# Fitting a nanobody to an arginine-rich surface

How does a protein grip a surface that mixes flexible positive charges with aromatic rings? Arginine offers salt bridges, but water competes for them, and burying a charge without a partner is costly. That is the problem posed by this site, made mostly of strands, on a phage head-tail joining protein from Aureliella helgolandensis.

Target sequence: MTAVRQQSRFRHRVGFQRRDEQLDDLGRAKRDAGDWETYATRWAEVKELSGREAEKAKQVAADASIAIAVRWFPDAKSTDRLTYRGRIFEIKAIIDPDASRRELTILCGEDRRP

Starting nanobody: QVQLVESGGGLVQAGDSLRLSCAASGRTFSNADMGWFRQALGKEREFVAVIDWSDGYTYYTDSVKGRFTISRDNAKNTVYLQMNSLKPEDTAVYYCARFPEEYSLDSIKASEVDYWGQGTQVTVSS

This is the structural model for those sequences.
Amino acid sequence: MTAVRQQSRFRHRVGFQRRDEQLDDLGRAKRDAGDWETYATRWAEVKELSGREAEKAKQVAADASIAIAVRWFPDAKSTDRLTYRGRIFEIKAIIDPDASRRELTILCGEDRRP
Amino acid sequence: QVQLVESGGGLVQAGDSLRLSCAASGRTFSNADMGWFRQALGKEREFVAVIDWSDGYTYYTDSVKGRFTISRDNAKNTVYLQMNSLKPEDTAVYYCARFPEEYSLDSIKASEVDYWGQGTQVTVSS
């Protein structure tokens, strides 16, 4: 069996989405540019941050309210977004704790548009 | 068009084994986590097992752990459920399911399944 052994923490299947940036005449990202496409699904821990956790996260990434942990992989970009059960998470920071290449911690704010 | 076709059901005695198969059409199999639900008479459809498409991770409802094994053959676009040590409580219609891109092992919901098969009856007599 080739089953992944991290089931005690990584119990959520989340989508990773990407699109090409579309820019307006001032070089700013357009609000509704391009179609988002899922390029990967990953097993994740999804944690709603509160109290001191939220305060610590905001020191790294303003407006961070959610921390998502996944096994390390090389291709995550801060311009990606994550999806989970109809929720959309905007990536604010991607952290490789201790530069270990074991896990990524992805700090997100929630985009509540449908 | 996605199509899921189950086979392998039947009437067996307690303690017997059965192997269910689910053939998936087209490209929907190769990028999908796949699994099984079951529905006993008068009950809601409940989760049995899932296997992911990328890592081979498997997860089972508690009542079947150690007795049931889910597997997949990507060359044949087929998922299997090997059911050993069958009990009368396993009697149900078994449904193959394509899972959504996002879901949680903490609260697996039939309402979130993308596609269902037609179902295959498994009956385990005492």

Numbering runs sequentially along each chain, without an antibody numbering scheme. All structures and binding outcomes here are computational estimates, and none has been measured.

At the start, the nanobody's CDR3 loop forms backbone hydrogen bonds with target Arg11 and Arg13, while CDR2 rests on target Trp43. Each candidate makes substitutions in the best nanobody so far, called the parent, and is compared with it.

## Candidate 1

Q: What does Glu102Tyr do in CDR3?

A: It is predicted to weaken binding greatly. Tyrosine keeps glutamate's hydrogen bond to target Thr83 and adds packing against Arg85, but the pose shifts, and binder Asp52 and Glu101 lose hydrogen bonds. The ring may be too bulky to fit without moving the nanobody.

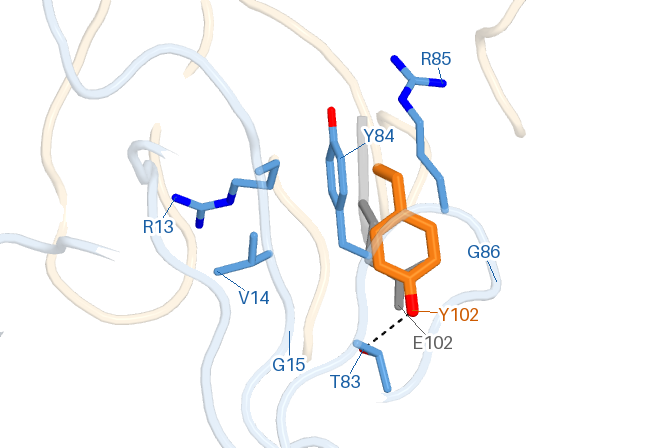
Glu102Tyr near target Thr83, Tyr84 and Arg85, with the old side chain gray, the new one orange and target residues blue. In every panel, a dashed line is a polar contact in that particular model; the discussion ignores those that don't recur across predictions.

## Candidate 2

Q: How does Asp55Glu + Glu102Ile, spanning CDR2 and CDR3, fare?

A: The calculation strongly disfavors it and finds no reliable pose. Asp55 has no steady contact to lose, whereas isoleucine cannot reproduce Glu102's hydrogen bond to target Thr83. That casts suspicion on position 102 without isolating it.

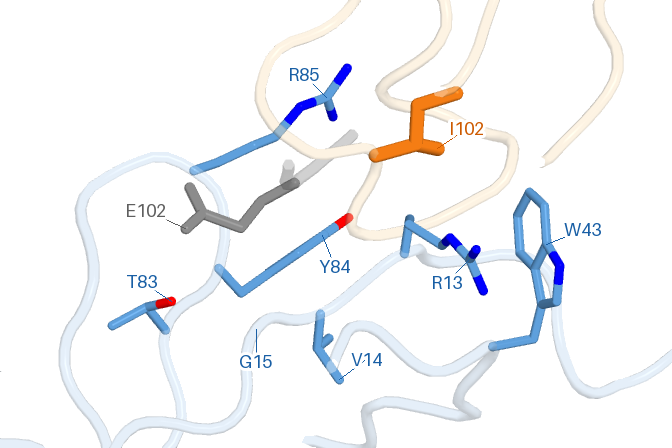
Glu102Ile, laid onto the parent's pose, near target Thr83 and Tyr84.

## Candidate 3

Q: What about Asp55Glu + Glu101Lys, in the same two loops?

A: Predicted affinity rises, and this becomes the parent. The longer Glu55 reaches target Arg13 and Arg42, forming salt bridges. Lys101 gives up glutamate's hydrogen bond to target Thr38 and only grazes the surface, while binder Tyr57 gains contact with target Arg71. Neither substitution can be credited alone.

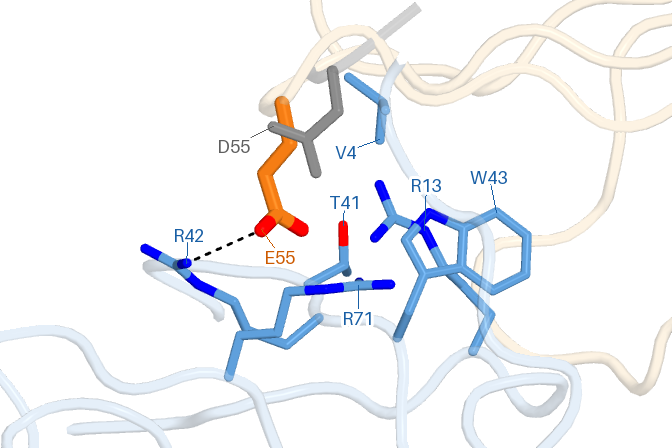
Asp55Glu near target Arg13 and Arg42.

## Candidate 4

Q: What follows from Asp106Ser in CDR3?

A: Predicted binding is weaker. Asp106 packs against target Arg11 and forms a salt bridge with it, whereas serine offers only a hydrogen bond. The negative charge itself appears to matter.

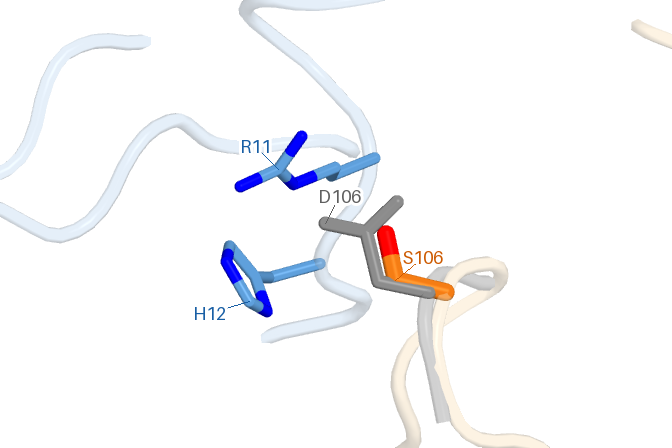
Asp106Ser beside target Arg11 and His12.

## Candidate 5

Q: How does Tyr57Phe in CDR2 compare?

A: Predicted affinity is essentially unchanged, so the parent stays. Phenylalanine loses the hydrogen bond and packing with target Arg71 but still lies against Trp43. With small contacts gained and lost elsewhere, the hydroxyl seems dispensable.

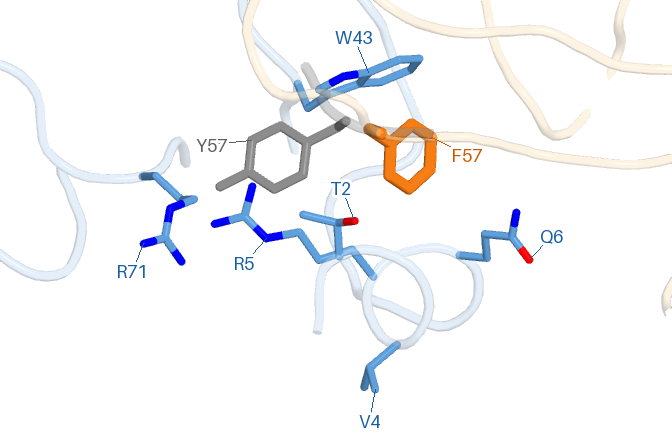
Tyr57Phe near target Trp43 and Arg71.

## Candidate 6

Q: What is the effect of Asp33Gln in CDR1?

A: Predicted affinity falls sharply. Aspartate's salt bridge to target Arg13 gives way to a glancing contact, and binder Trp53 loses its hydrogen bond to target Thr41. Arg13, flanked by binder residues, probably needs a countercharge that neutral glutamine cannot supply.

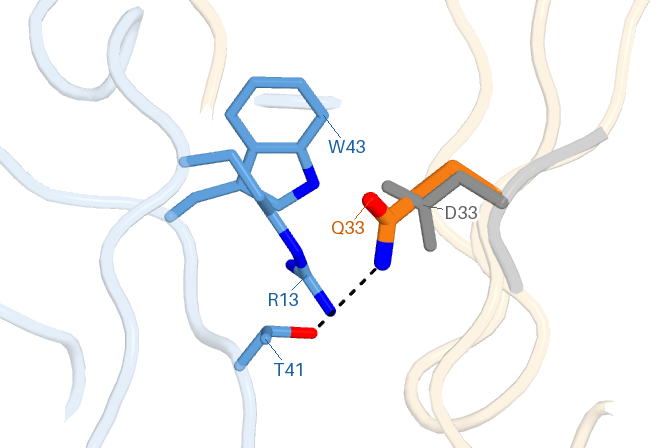
Asp33Gln near target Arg13, Thr41 and Trp43.

## Candidate 7

Q: What happens with Glu112Arg, a charge reversal in CDR3?

A: Predicted binding barely changes, and the parent is kept. A salt bridge with target Arg85 becomes a close approach of two positive charges. The contacts do not explain this tolerance, though water may screen the pair.

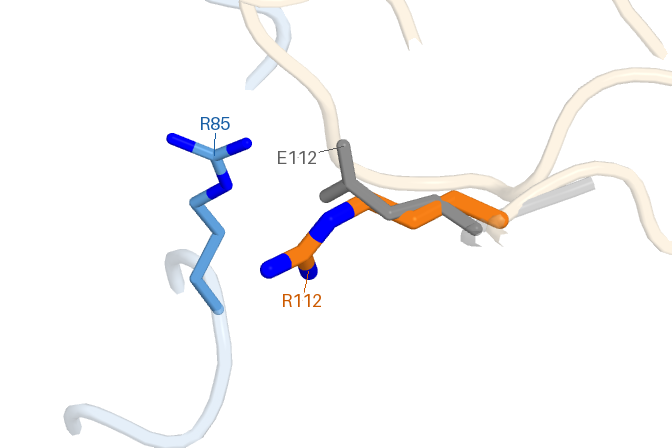
Glu112Arg beside target Arg85.

## Candidate 8

Q: How does Glu102Thr + Tyr103Gly, at adjacent CDR3 positions, fare?

A: It is expected to hurt badly, and no dependable pose emerges. In the parent, Glu102 hydrogen-bonds around target Thr83 to Arg85, and Tyr103 packs against target Arg13 and Trp43. Glycine removes that ring and may loosen the loop, but this pair cannot apportion the loss.

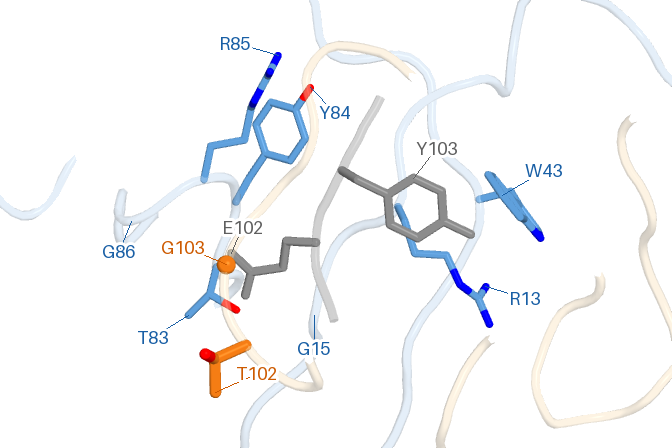
Glu102Thr + Tyr103Gly, laid onto the parent's pose, near target Arg13, Trp43 and Tyr84.

## Candidate 9

Q: What does Asp52Tyr + Glu55Gln do in CDR2?

A: Predicted binding is far weaker, with the pose left uncertain. The parent's Asp52 hydrogen-bonds to target Trp43 and lies against Arg13, while its Glu55 pairs with target Arg13 and Arg42. Losing both charges, crowding in a ring, or both could be responsible.

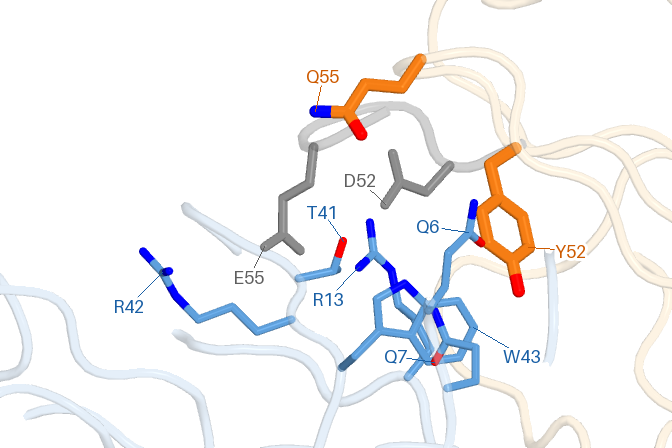
Asp52Tyr + Glu55Gln near target Arg13, Arg42 and Trp43.

## Candidate 10

Q: What comes of Glu102Ala in CDR3?

A: The calculation heavily disfavors it. Alanine still touches target Tyr84 but loses the hydrogen bonds to Thr83 and the backbone of Tyr84 and Arg85. A methyl group seems to offer too little filling and polarity, so avoiding tyrosine's bulk is not enough.

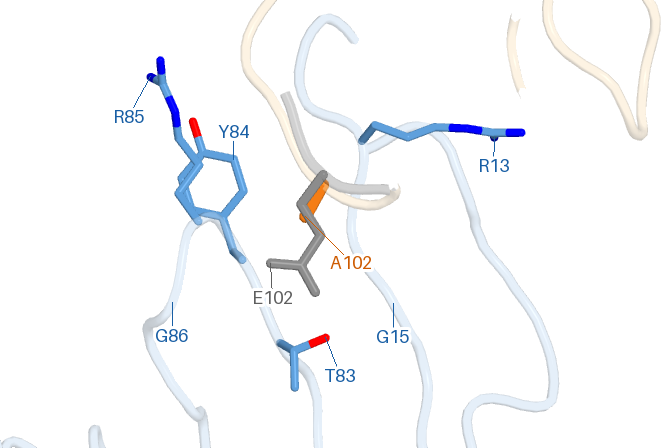
Glu102Ala near target Thr83, Tyr84 and Arg85.

## Candidate 11

Q: How does Ser104Asp in CDR3 compare?

A: Predicted affinity holds level, and the parent remains. Serine's hydrogen bond to target His12 becomes simple packing, and the new charge finds no salt bridge. An arginine-rich target evidently does not reward every added acid.

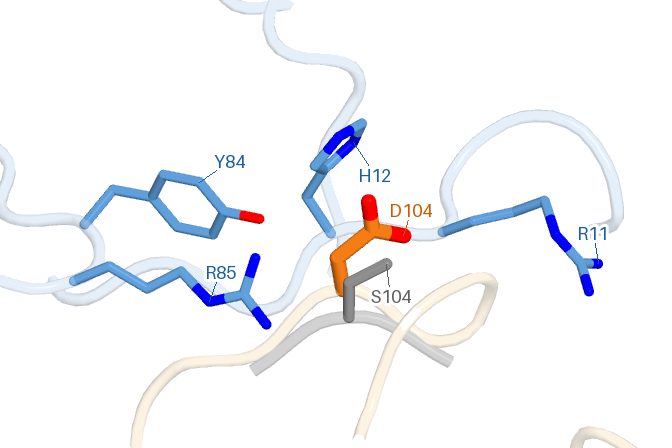
Ser104Asp near target Arg11 and His12.

## Candidate 12

Q: What results from Tyr57Phe + Asp106Ala, in CDR2 and CDR3?

A: The pair is predicted to weaken binding. Phe57 keeps its packing against target Trp43, but Ala106 hardly reaches target Arg11. Since Tyr57Phe alone is neutral, the lost salt bridge is the likelier cause, in agreement with Asp106Ser.

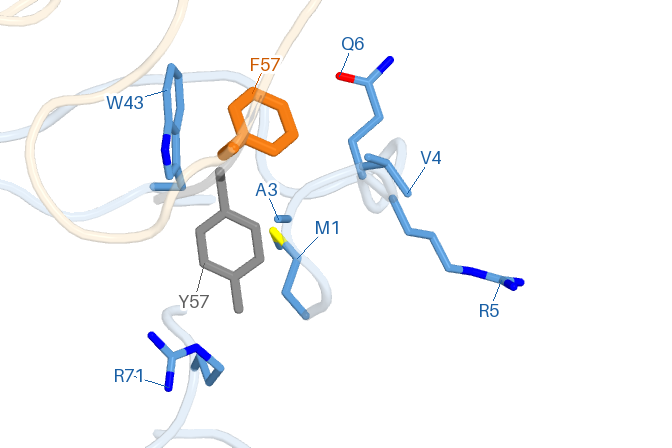
Tyr57Phe near target Arg5, Gln6 and Trp43.

## Candidate 13

Q: What is the effect of Ser54Gly in CDR2?

A: It is expected neither to help nor to hurt, and is not retained. Serine only brushes target Arg13 and Thr41, and glycine makes no steady contact. Neighboring binder Trp53 trades its hydrogen bond to target Thr41 for a backbone one to Arg13, perhaps an even exchange.

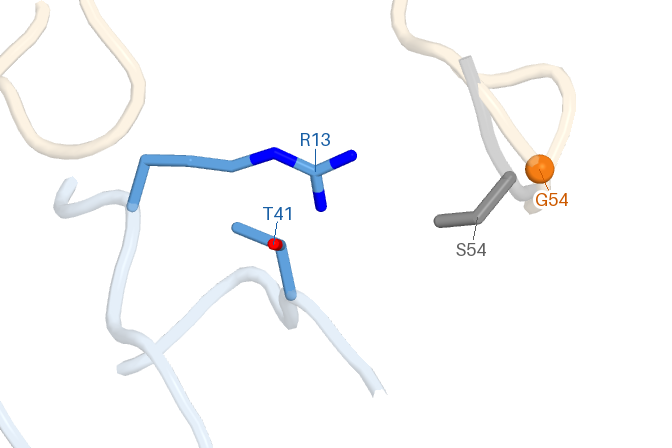
Ser54Gly near target Arg13 and Thr41.

## Candidate 14

Q: What does Glu102Thr do on its own?

A: It is predicted to strengthen binding and becomes the parent. Threonine gives up the contact with target Thr83, but keeps a hydrogen bond to the Arg85 backbone and packs against Arg13, Val14 and Tyr84. Its compact, partly polar shape may fit where alanine is too small, tyrosine too large and isoleucine lacks a hydroxyl. The result also implicates Tyr103Gly in candidate 8.

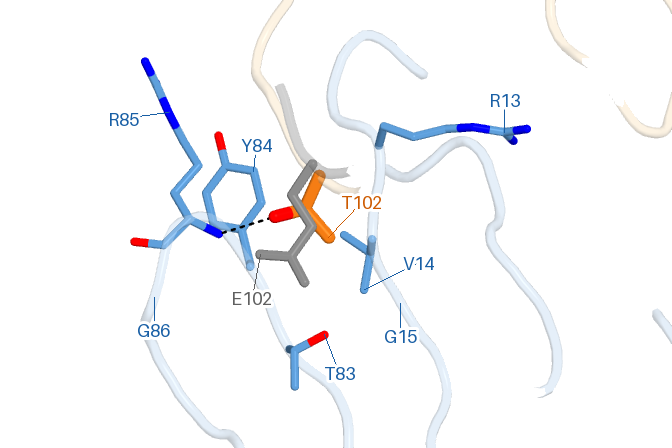
Glu102Thr near target Arg13, Val14, Tyr84 and Arg85.

## Candidate 15

Q: How does Thr102Tyr + Ser107Gln in CDR3 fare?

A: Predicted affinity falls steeply. Tyr102 reaches target Thr38 and Thr83 with hydrogen bonds but loses the one to the Arg85 backbone. Gln107 keeps a hydrogen bond to target Arg85, though not the one from its own backbone. Candidate 1 makes tyrosine the likelier culprit, but Ser107Gln is untested alone.

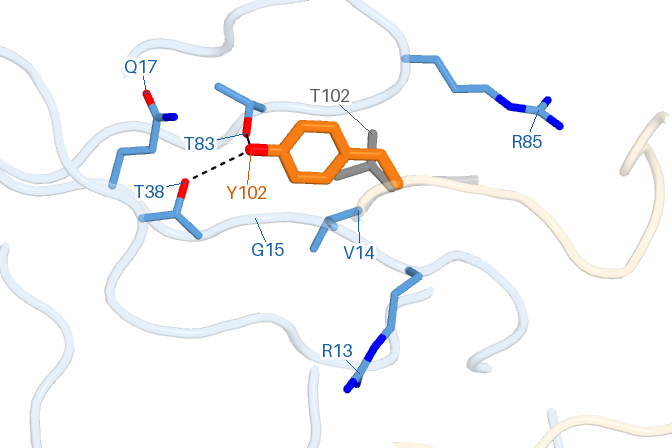
Thr102Tyr near target Val14, Gly15, Thr38 and Thr83.

## Candidate 16

Q: What happens with Ser107Tyr in CDR3?

A: Predicted binding is about the same, leaving the parent in place. Serine's hydrogen bonds to target Arg85 disappear, and the ring scarcely touches it. Those bonds may be worth little, or binder Glu55 may compensate by regaining its salt bridge to target Arg13.

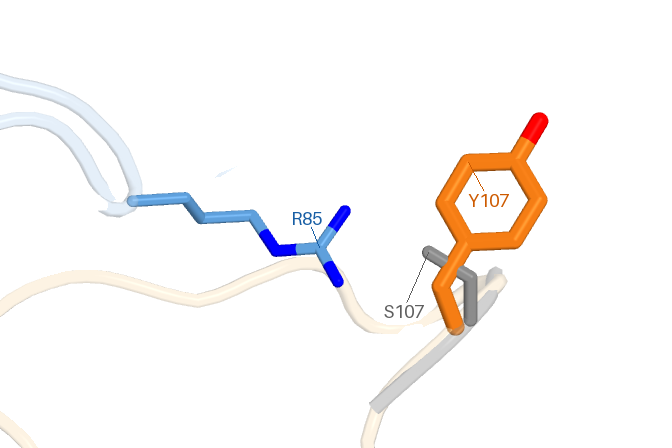
Ser107Tyr beside target Arg85.

## Candidate 17

Q: What follows from Tyr103Glu in CDR3?

A: The calculation strongly disfavors it and settles on no convincing pose. Tyr103 lies against target Arg13 and Trp43 while pairing its backbone with Arg13. Glutamate complements arginine's charge, but apparently cannot replace that broad, flat surface.

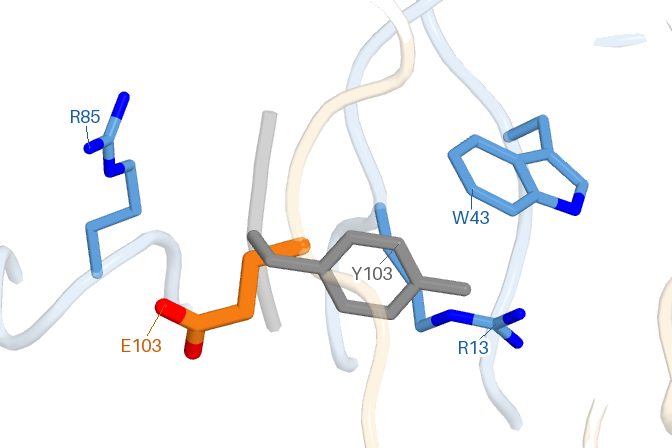
Tyr103Glu near target Arg13 and Trp43.

## Candidate 18

Q: And Tyr103Phe at the same position?

A: Predicted affinity hardly moves, so the parent stands. Phenylalanine preserves both the backbone hydrogen bond with target Arg13 and the packing against Arg13 and Trp43. Set beside glycine and glutamate, this suggests that the ring matters and its hydroxyl does not.

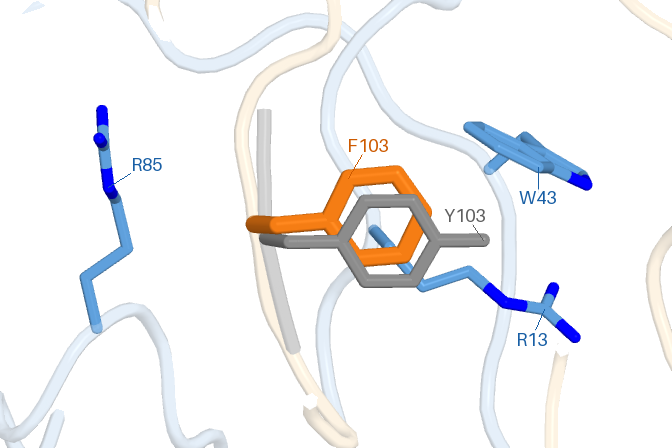
Tyr103Phe near target Arg13 and Trp43.

## Candidate 19

Q: How does Ser107Asn in CDR3 compare?

A: The calculation shows no clear preference, and serine stays. Asparagine keeps the hydrogen bond from its backbone to target Arg85 but loses the side-chain one, while binder Glu55 again regains contacts. As with tyrosine, the position appears permissive.

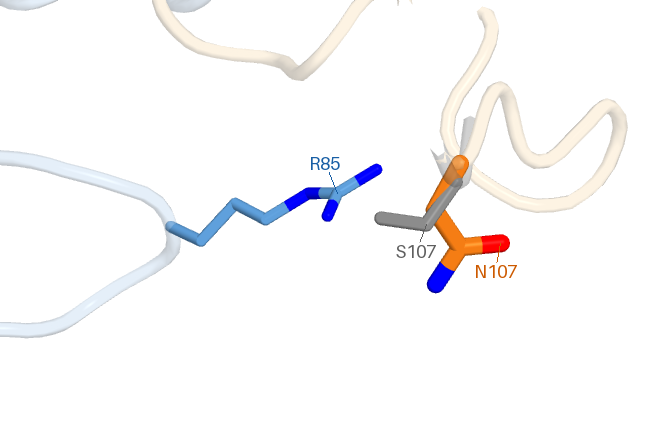
Ser107Asn beside target Arg85.

## What this target wants

The best design is candidate 14, carrying Asp55Glu + Glu101Lys + Glu102Thr. Its predicted binding is far stronger than the starting nanobody's, and its interface is modelled with confidence.

Final sequence: QVQLVESGGGLVQAGDSLRLSCAASGRTFSNADMGWFRQALGKEREFVAVIDWSEGYTYYTDSVKGRFTISRDNAKNTVYLQMNSLKPEDTAVYYCARFPKTYSLDSIKASEVDYWGQGTQVTVSS

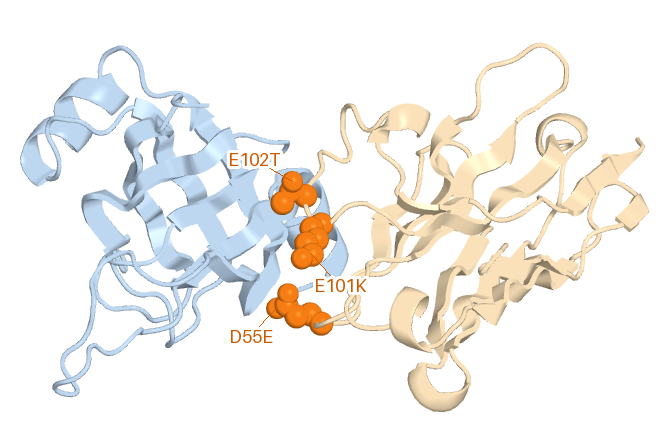
The final complex, with the target pale blue, the binder pale orange and side chains that differ from the start as orange spheres.

The predictions favor an aromatic ring at binder position 103, against target Arg13 and Trp43, and acids at positions 33 and 106, paired with target Arg13 and Arg11. At position 102 they favor small, polar threonine. Binder residues 103 and 105 also pair their backbones with the target strand, and Asp52 and Tyr57 meet target Trp43, though Leu105 and Asp52 are never varied alone. Glu55 and Lys101 are favored only as a pair, and neither makes a steady contact in the final model.

Binder positions 54, 104, 107 and 112 tolerate the single substitutions tried, as does 57 with its ring retained. The calculations argue against neutralizing Asp33 or Asp106, removing the ring at 103, placing tyrosine or alanine at 102, and combining Asp52Tyr with Glu55Gln. Negative charge is predicted to pay only at particular positions, and it does not stand in for aromatic packing.